# Substitutions in a nanobody against a Parabacteroides thioredoxin

The nanobody covered a patch of helices, loops and strands that mixed hydrophobic side chains with acidic and basic ones. This surface belonged to thiol reductase thioredoxin from an unclassified Parabacteroides. All structures and binding effects here came from a model, and none was measured in the laboratory.

Target sequence: MGTIHLNKESFAARVSDVLESGQWKYLGDKPAIIDFFATWCGPCQALAPTLDAAAERFADQIYVYKVDVDEEPELASLFNIRSIPTLLFVPMQGKPKINVGLMSKSDIDFAVKNVLLQK

Starting nanobody: QVQLQESGGGLVQAGGSLRLSCAASRSLNTIIVMNWYRQPPGMQRELVATIRASGSTDYADSVKGRFTISRDRARNTVYLQMNSLKPEDTGVYYCNAKDLYDDDEDDDGYWGQGTQVTVSS

Structure prediction before any mutation:
């Protein structure tokens, strides 16, 4: 499986130290998707296979991360996560882009190609 | 978009105290940093205090121990408590905020209009 769970510490190391630095600076060498989820969330469970497939499809081009909002309330608060699932798209340059709710395969592919992989 | 409104400035005697407020037009959740700057008469604007999303703070050496920045998320407001004021603290105080999501080409953030603080000897 190509997805990686983040906590506050690994988020700071792999994505951005924004909570302490006050500046959004992406630290990864590939753009990323971050799935904000909870274990009790039915729609989150329904999204998971679609995200797993995207992680395989784009394996050498992007990272796919997951954040459990019950375990990481400070991260959820930072991104103003009010409903789940929510996907965060993290390009190599510029600020992240948010999509609230489920996304289809075609929606995810469009976002990856146009937000994450566009030069 | 964030609109910022400073208040609480005024005339105060040396040794006195003032509390500045910076009210934001919306929730502070996605605000990654809030700053207070000041511009003394005839001088360049300088950073005075910083509060980050984590709650960690930094201060200019000239105000450390006398000024305290704090945040009330419920009221969408950041404060600067200024104690033991000196005439050299005189200036226009500005609130500045940077948002996580807003795609600002300058990345300079949002600024209030400023509030005058005058400390008499």
């Amino acid at each position: 499986m190509g997805t990686i769970h983040l906590n506050k510490e690994s988020f700071a190391a792999r994505v951005s130290d924004v909570l302490e630095s006050g500046q959004w600076k992406y630290l990864g060498d590939k753009p990323a998707i971050i799935d904000f989820f909870a274990t009790w969330c039915g729609p989150c469970q329904a999204l998971a296979p679609t995200l797993d497939a995207a992680a395989e499809r784009f394996a050498d081009q992007i990272y796919v991360y997951k954040v459990d909002v019950d375990e990481e309330p400070e991260l959820a608060s930072l991104f103003n996560i009010r409903s789940i699932p929510t996907l965060l798209f993290v390009p190599m340059q510029g600020k992240p882009k948010i999509n609230v709710g489920l996304m289809s395969k075609s929606d995810i592919d469009f976002a990856v190609k146009n937000v994450l992989l566009q030069k | 978009q964030v609109q910022l409104q400073e208040s609480g400035g005024g005339l105060v005697q040396a040794g006195g105290s003032l509390r500045l407020s910076c009210a934001a037009s919306r929730s502070l959740n996605t605000i990654i940093v809030m700053n207070w700057y000041r511009q003394p008469p005839g001088m360049q604007r300088e950073l005075v205090a910083t509060i980050r999303a984590s709650g960690s703070t930094d201060y200019a050496d000239s105000v450390k121990g006398r000024f305290t920045i704090s945040r009330d998320r419920a009221r969408n407001t950041v404060y600067l408590q200024m104690n033991s004021l000196k005439p050299e603290d005189t200036g226009v105080y500005y609130c500045n905020a940077k948002d996580l999501y807003d795609d600002d080409e300058d990345d300079d953030g949002y600024w209030g209009q400023g509030t005058q603080v005058t400390v008499s000897s």

Residues are numbered sequentially along each chain, with no antibody numbering scheme. CDR1 and CDR2 lay mainly against target residues V18 to Q23, with CDR1 also reaching N80. CDR3 covered the target's W24, L78, F79, L88 and K95 to I98. Each design carried one nanobody substitution and was compared with the baseline, the best design up to that point.

## N29V

In CDR1, N29 formed a hydrogen bond with the target's loop residue N80. Replacing it with valine was computed to be unfavorable, and the model could not place the variant confidently. Valine's side chain cannot hydrogen-bond, which may explain the loss.

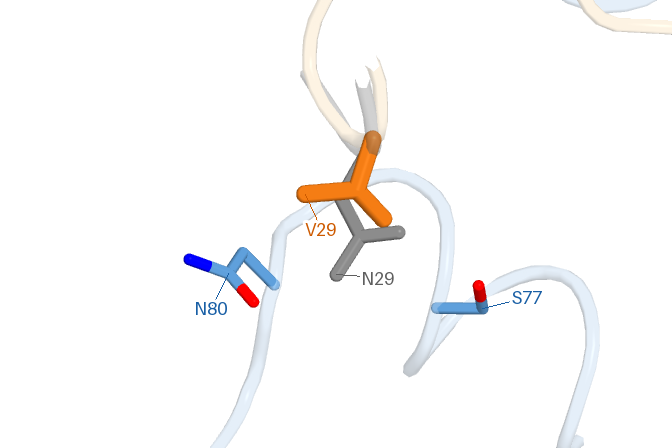
N29V beside target S77 and N80, with the old side chain in gray, the new one in orange and target residues in blue. Here and below, any dashes link polar atoms that lie close in one sampled model; the description keeps to bonds found in a majority of the models.

## R52Q

R52 in CDR2 lay along target E20, S21 and G22 and hydrogen-bonded to the E20 backbone. With glutamine there, predicted affinity decreased, and no reliable pose emerged. A shorter, neutral side chain probably suited this acidic helix end less well.

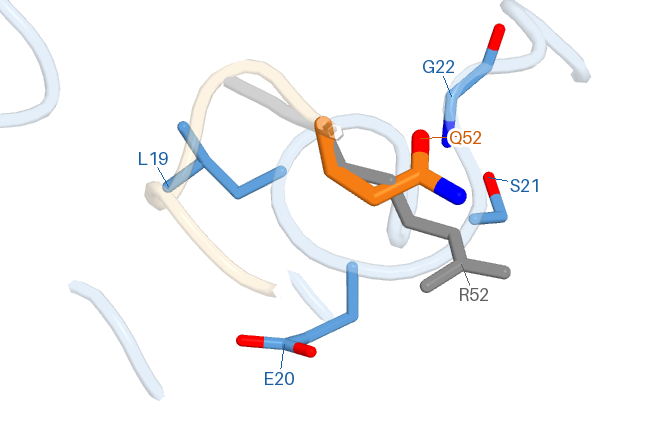
R52Q with target L19, E20, S21 and G22.

## L100Q

The CDR3 residue L100 rested on target W24, L78, F79 and P96. Glutamine was computed to be unfavorable and left the binding arrangement uncertain. Burying a polar amide among these hydrophobic residues would probably cost hydration with little in return.

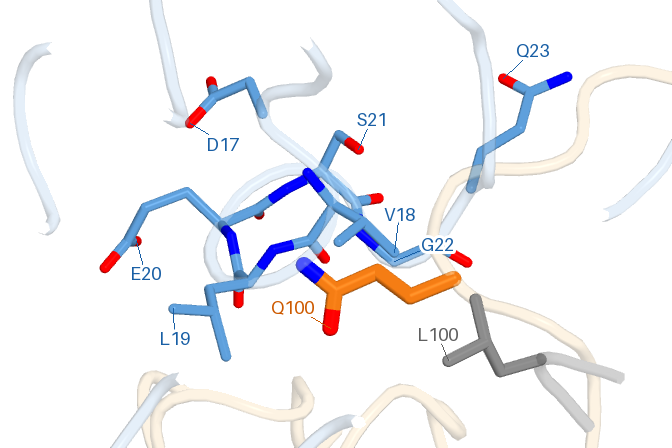
L100Q, with the variant laid onto the earlier design's pose, and target residues D17 to Q23.

## L100I

Isoleucine was tried next in place of the same leucine on the target's hydrophobic patch. Predicted affinity increased, and L100I entered the baseline. I100 touched target W24, L78 and F79, though not P96 in this model. The gain therefore did not come from touching more residues, and the beta-branched side chain may instead have fitted better or steadied the loop.

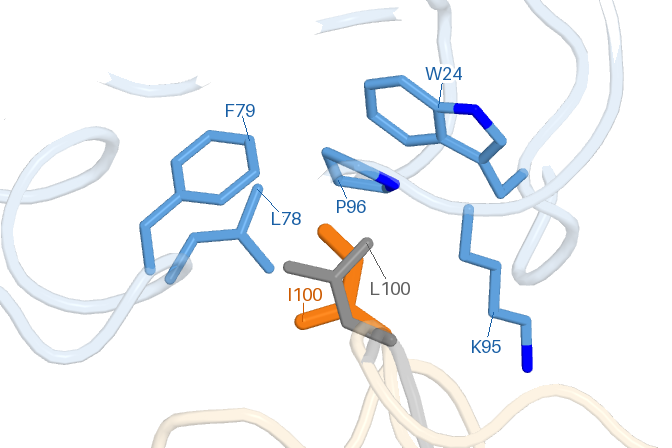
L100I among target W24, L78, F79, K95 and P96.

## Y101F

Y101 in CDR3 hydrogen-bonded to the backbone of target F79 and nestled against F79, L88, P96 and I98. Phenylalanine lacks only its hydroxyl, yet predicted affinity decreased sharply. The variant had no dependable pose, suggesting that the hydrogen bond helped fix the ring in place.

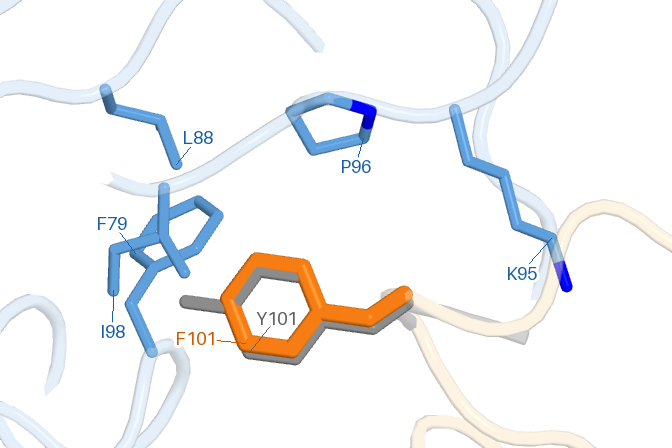
Y101F with target F79, L88, K95, P96 and I98.

## S56E

In this baseline, the CDR2 residue S56 only grazed target E20. Glutamate was computed to be strongly unfavorable, and the model did not settle on a complex. Repulsion between neighboring carboxylates was a plausible cause, since charge can act even where contact is slight.

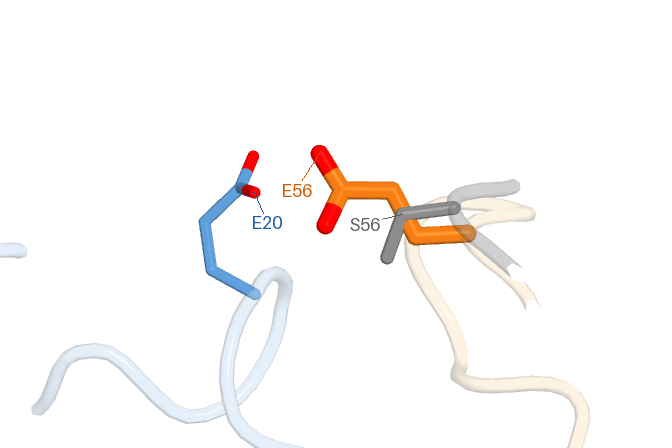
S56E near target E20.

## D99R

D99 in CDR3 used its backbone to hydrogen-bond with target K95. Arginine brought a large decrease in predicted affinity and no trustworthy pose. A backbone contact alone did not explain this, but reversing the charge may have disturbed the loop or its attraction to the target's lysines.

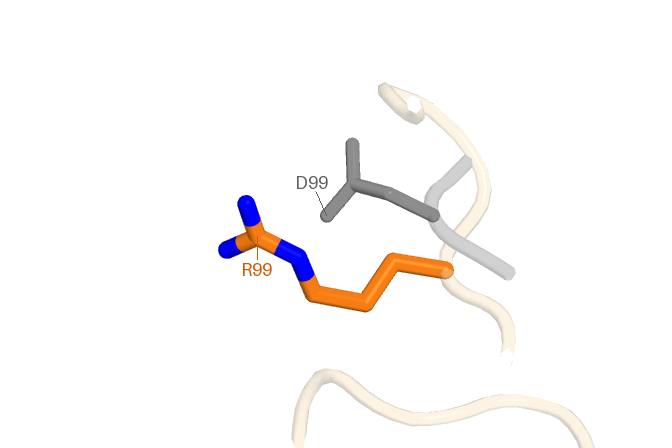
D99R, with no target residue close enough to be drawn.

## S54R

S54 in CDR2 hydrogen-bonded to the backbone of target L19 and to E20, which it also lay against. Arginine was computed to be favorable and was carried forward alongside I100. R54 kept the backbone-to-backbone bond with L19, packed against target L19, E20 and E74, and formed salt bridges with both glutamates. Its long, positive side chain apparently reached acidic partners that serine could not span.

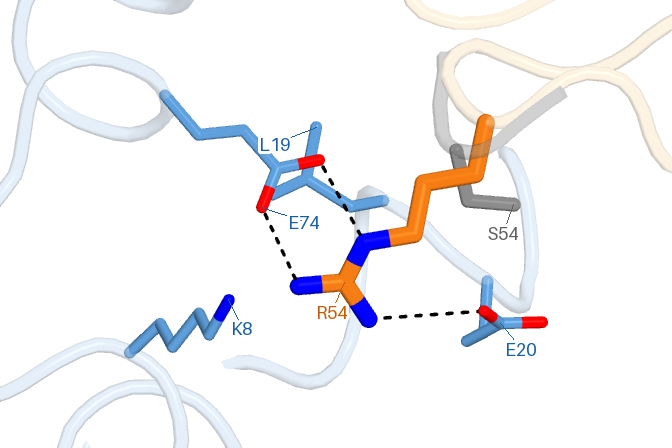
S54R with target K8, L19, E20 and E74.

## I100W

I100 now contacted target V18, W24, F79 and P96. Predicted affinity decreased steeply when tryptophan took its place, and the pose became uncertain. Although hydrophobic, the indole ring was probably too bulky for the space.

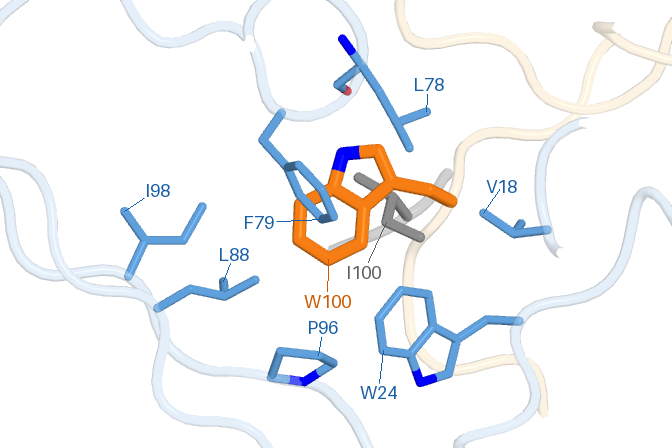
I100W among target V18, W24, L78, F79, L88, P96 and I98.

## Y101F

Phenylalanine was tried on the updated baseline, where Y101 still bonded to the target's F79 backbone and touched F79, L88 and I98. The substitution was again computed to be strongly unfavorable. This time the ring was placed against target F79, L88, P96 and I98, but the hydrogen bond was gone, as was a salt bridge from nanobody D107 to target K95. Hydrophobic packing alone appeared insufficient.

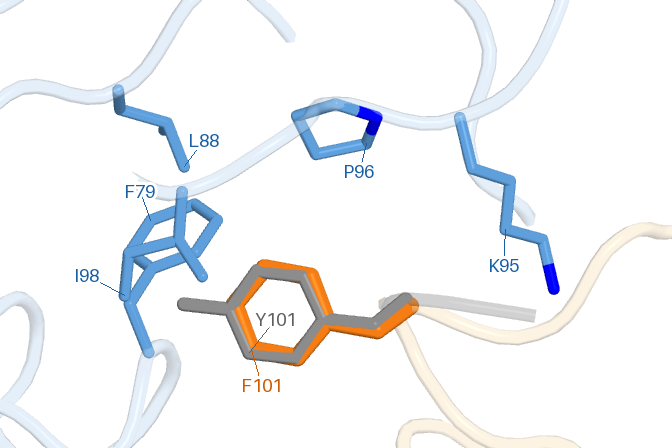
Y101F on the updated baseline, with target F79, L88, K95, P96 and I98.

## R54K

Lysine replaced the R54 that touched target L19 and bridged E20 and E74. Predicted affinity decreased. K54 retained the backbone bond and packing with L19, but lost both salt bridges and lay near the like charge of target K8. Arginine's longer reach and broad guanidinium group therefore seemed to matter beyond the charge itself.

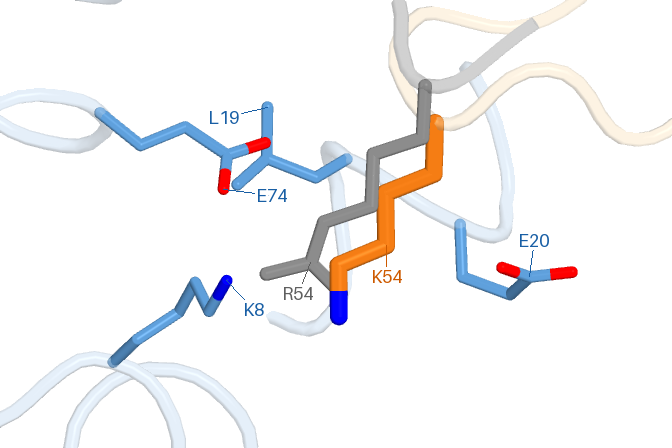
R54K with target K8, L19, E20 and E74.

## Y101R

Arginine was substituted for Y101, whose ring sat on target F79, L88 and I98 and whose hydroxyl could account for the bond to the F79 backbone. The change was computed to be highly unfavorable, with no convincing pose. Arginine can donate hydrogen bonds, but it probably put a charge where a hydrophobic ring fitted, close to target K95.

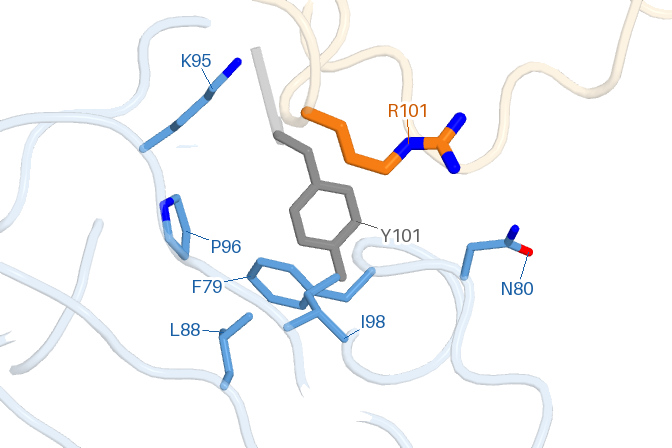
Y101R with target F79, N80, L88, K95, P96 and I98.

## R52K

In this baseline, R52 hydrogen-bonded to the target's S21 backbone and touched S21 and G22. Lysine left predicted affinity essentially unchanged, so arginine stayed. K52 retained only the packing against S21. This suggested that a long, positive side chain mattered more here than the particular hydrogen bond.

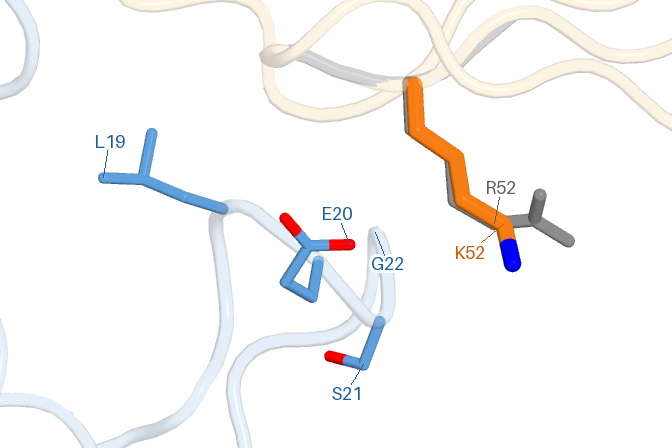
R52K with target L19, E20, S21 and G22.

## R52H

Histidine was then tried in place of R52 against target S21 and G22. It produced a large decrease in predicted affinity, and the model could not position the nanobody reliably. Like glutamine, histidine is shorter than arginine and mostly uncharged, which fitted the apparent preference for length and positive charge.

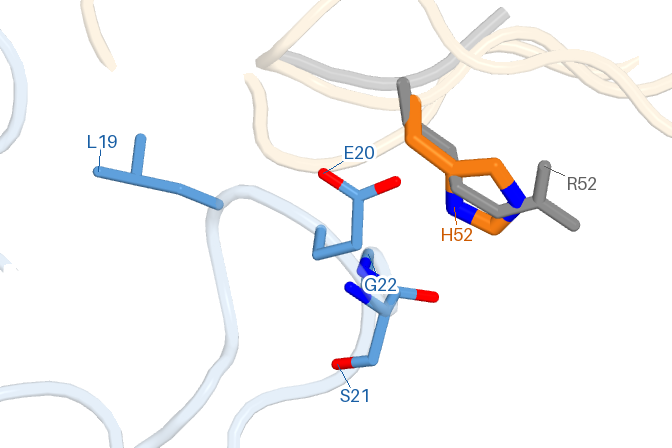
R52H with target L19, E20, S21 and G22.

## K98D

K98 in CDR3 had no steady contact with the target. Aspartate was computed to be favorable and joined I100 and R54 in the baseline. D98 formed a salt bridge with target K95, while nanobody D107 lost its own bridge to that lysine. The exchange may have given K95 a better-placed partner while removing a nearby positive charge.

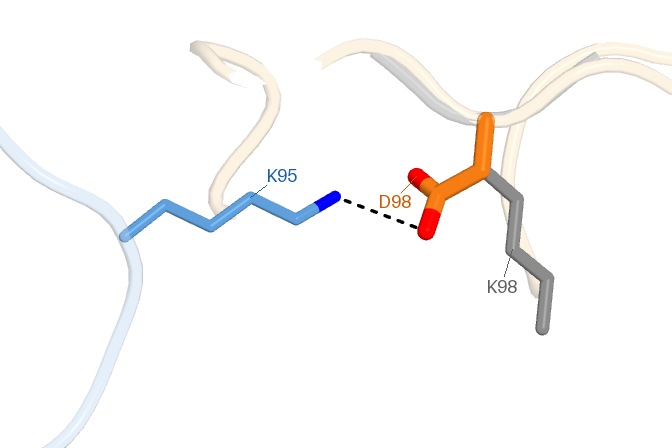
K98D beside target K95.

## D103Q

D103 in CDR3 formed a salt bridge with the target's strand residue K97. With glutamine, predicted affinity stayed about the same, and the baseline kept aspartate. Q103 only brushed K97, and nanobody R54 lost its packing against target E20. The D103 bridge apparently contributed little, perhaps because water competed for both charges.

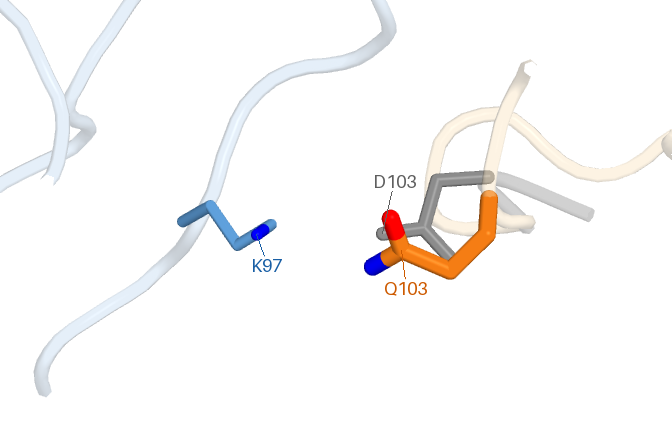
D103Q beside target K97.

## I100L

This substitution restored the starting leucine where I100 now touched target W24, F79 and P96. Predicted affinity decreased greatly, and no secure pose remained. The direction agreed with the earlier comparison and again suggested a preference for isoleucine's shape, though the contacts did not explain the size of the drop.

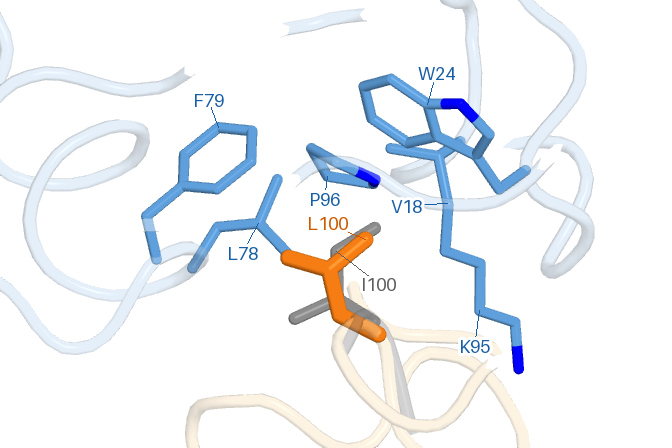
I100L among target V18, W24, L78, F79, K95 and P96.

## R54Y

Tyrosine replaced R54, which rested on target L19 and E20 and paired with the charges of E20 and E74. It was computed to be very unfavorable, and its placement was unresolved. A neutral ring could not form those salt bridges and may also have crowded the site.

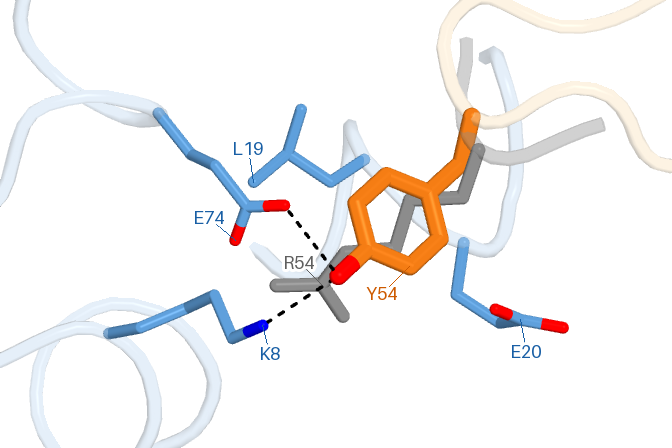
R54Y with target K8, L19, E20 and E74.

## D102F

D102 in CDR3 hydrogen-bonded to target K95 through its backbone. With phenylalanine, predicted affinity increased, and the substitution was kept. F102 made the same backbone bond and no new steady contact, so the contacts did not explain the gain. A change in the shape or charge balance of this acidic loop was one possibility.

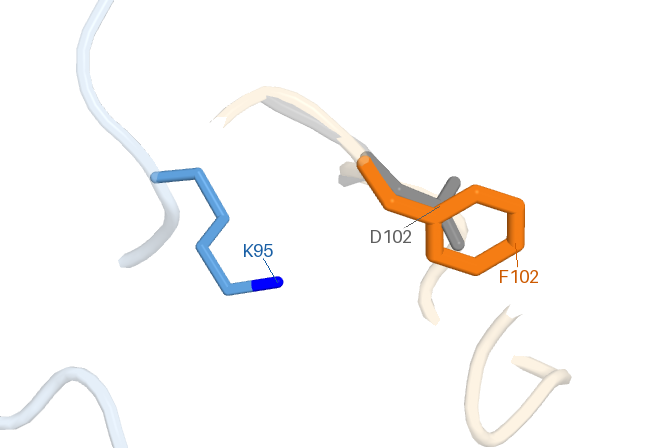
D102F beside target K95.

## The resulting design

The best design overall combined S54R, K98D, L100I and D102F. Its predicted affinity was far higher than that of the starting nanobody, and its interface was modelled with confidence.

Final nanobody: QVQLQESGGGLVQAGGSLRLSCAASRSLNTIIVMNWYRQPPGMQRELVATIRARGSTDYADSVKGRFTISRDRARNTVYLQMNSLKPEDTGVYYCNADDIYFDDEDDDGYWGQGTQVTVSS

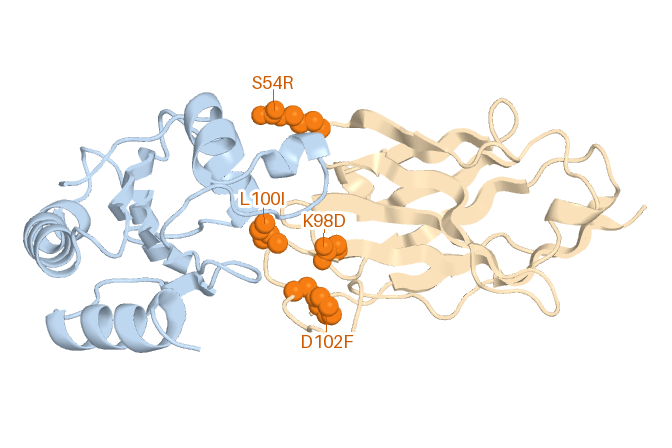
The whole final complex, with the target in pale blue, the nanobody in pale orange and side chains that differ from the start as orange spheres.

## What the target wants from a binder

The predictions favored a hydrophobic center supplied by CDR3. Isoleucine at nanobody position 100 suited target W24, F79 and P96 better than leucine, polar glutamine or bulky tryptophan. Position 101 called for tyrosine, which combined a ring against target F79, L88 and I98 with a hydrogen bond to the F79 backbone. Neither phenylalanine nor arginine could stand in for it.

Around that center, the predictions favored complementary charge. On the acidic side, nanobody position 54 did best with arginine bridging target E20 and E74, while position 52 accepted arginine or lysine. Beside target K95, aspartate was preferred at nanobody positions 98 and 99. Phenylalanine was favored at 102 for unclear reasons, and the charge at 103 seemed dispensable.

The predictions also argued against valine in place of the nanobody's N29, glutamine or histidine at 52, lysine or tyrosine at 54, glutamate at 56 near target E20, and positive side chains at 98 or 99.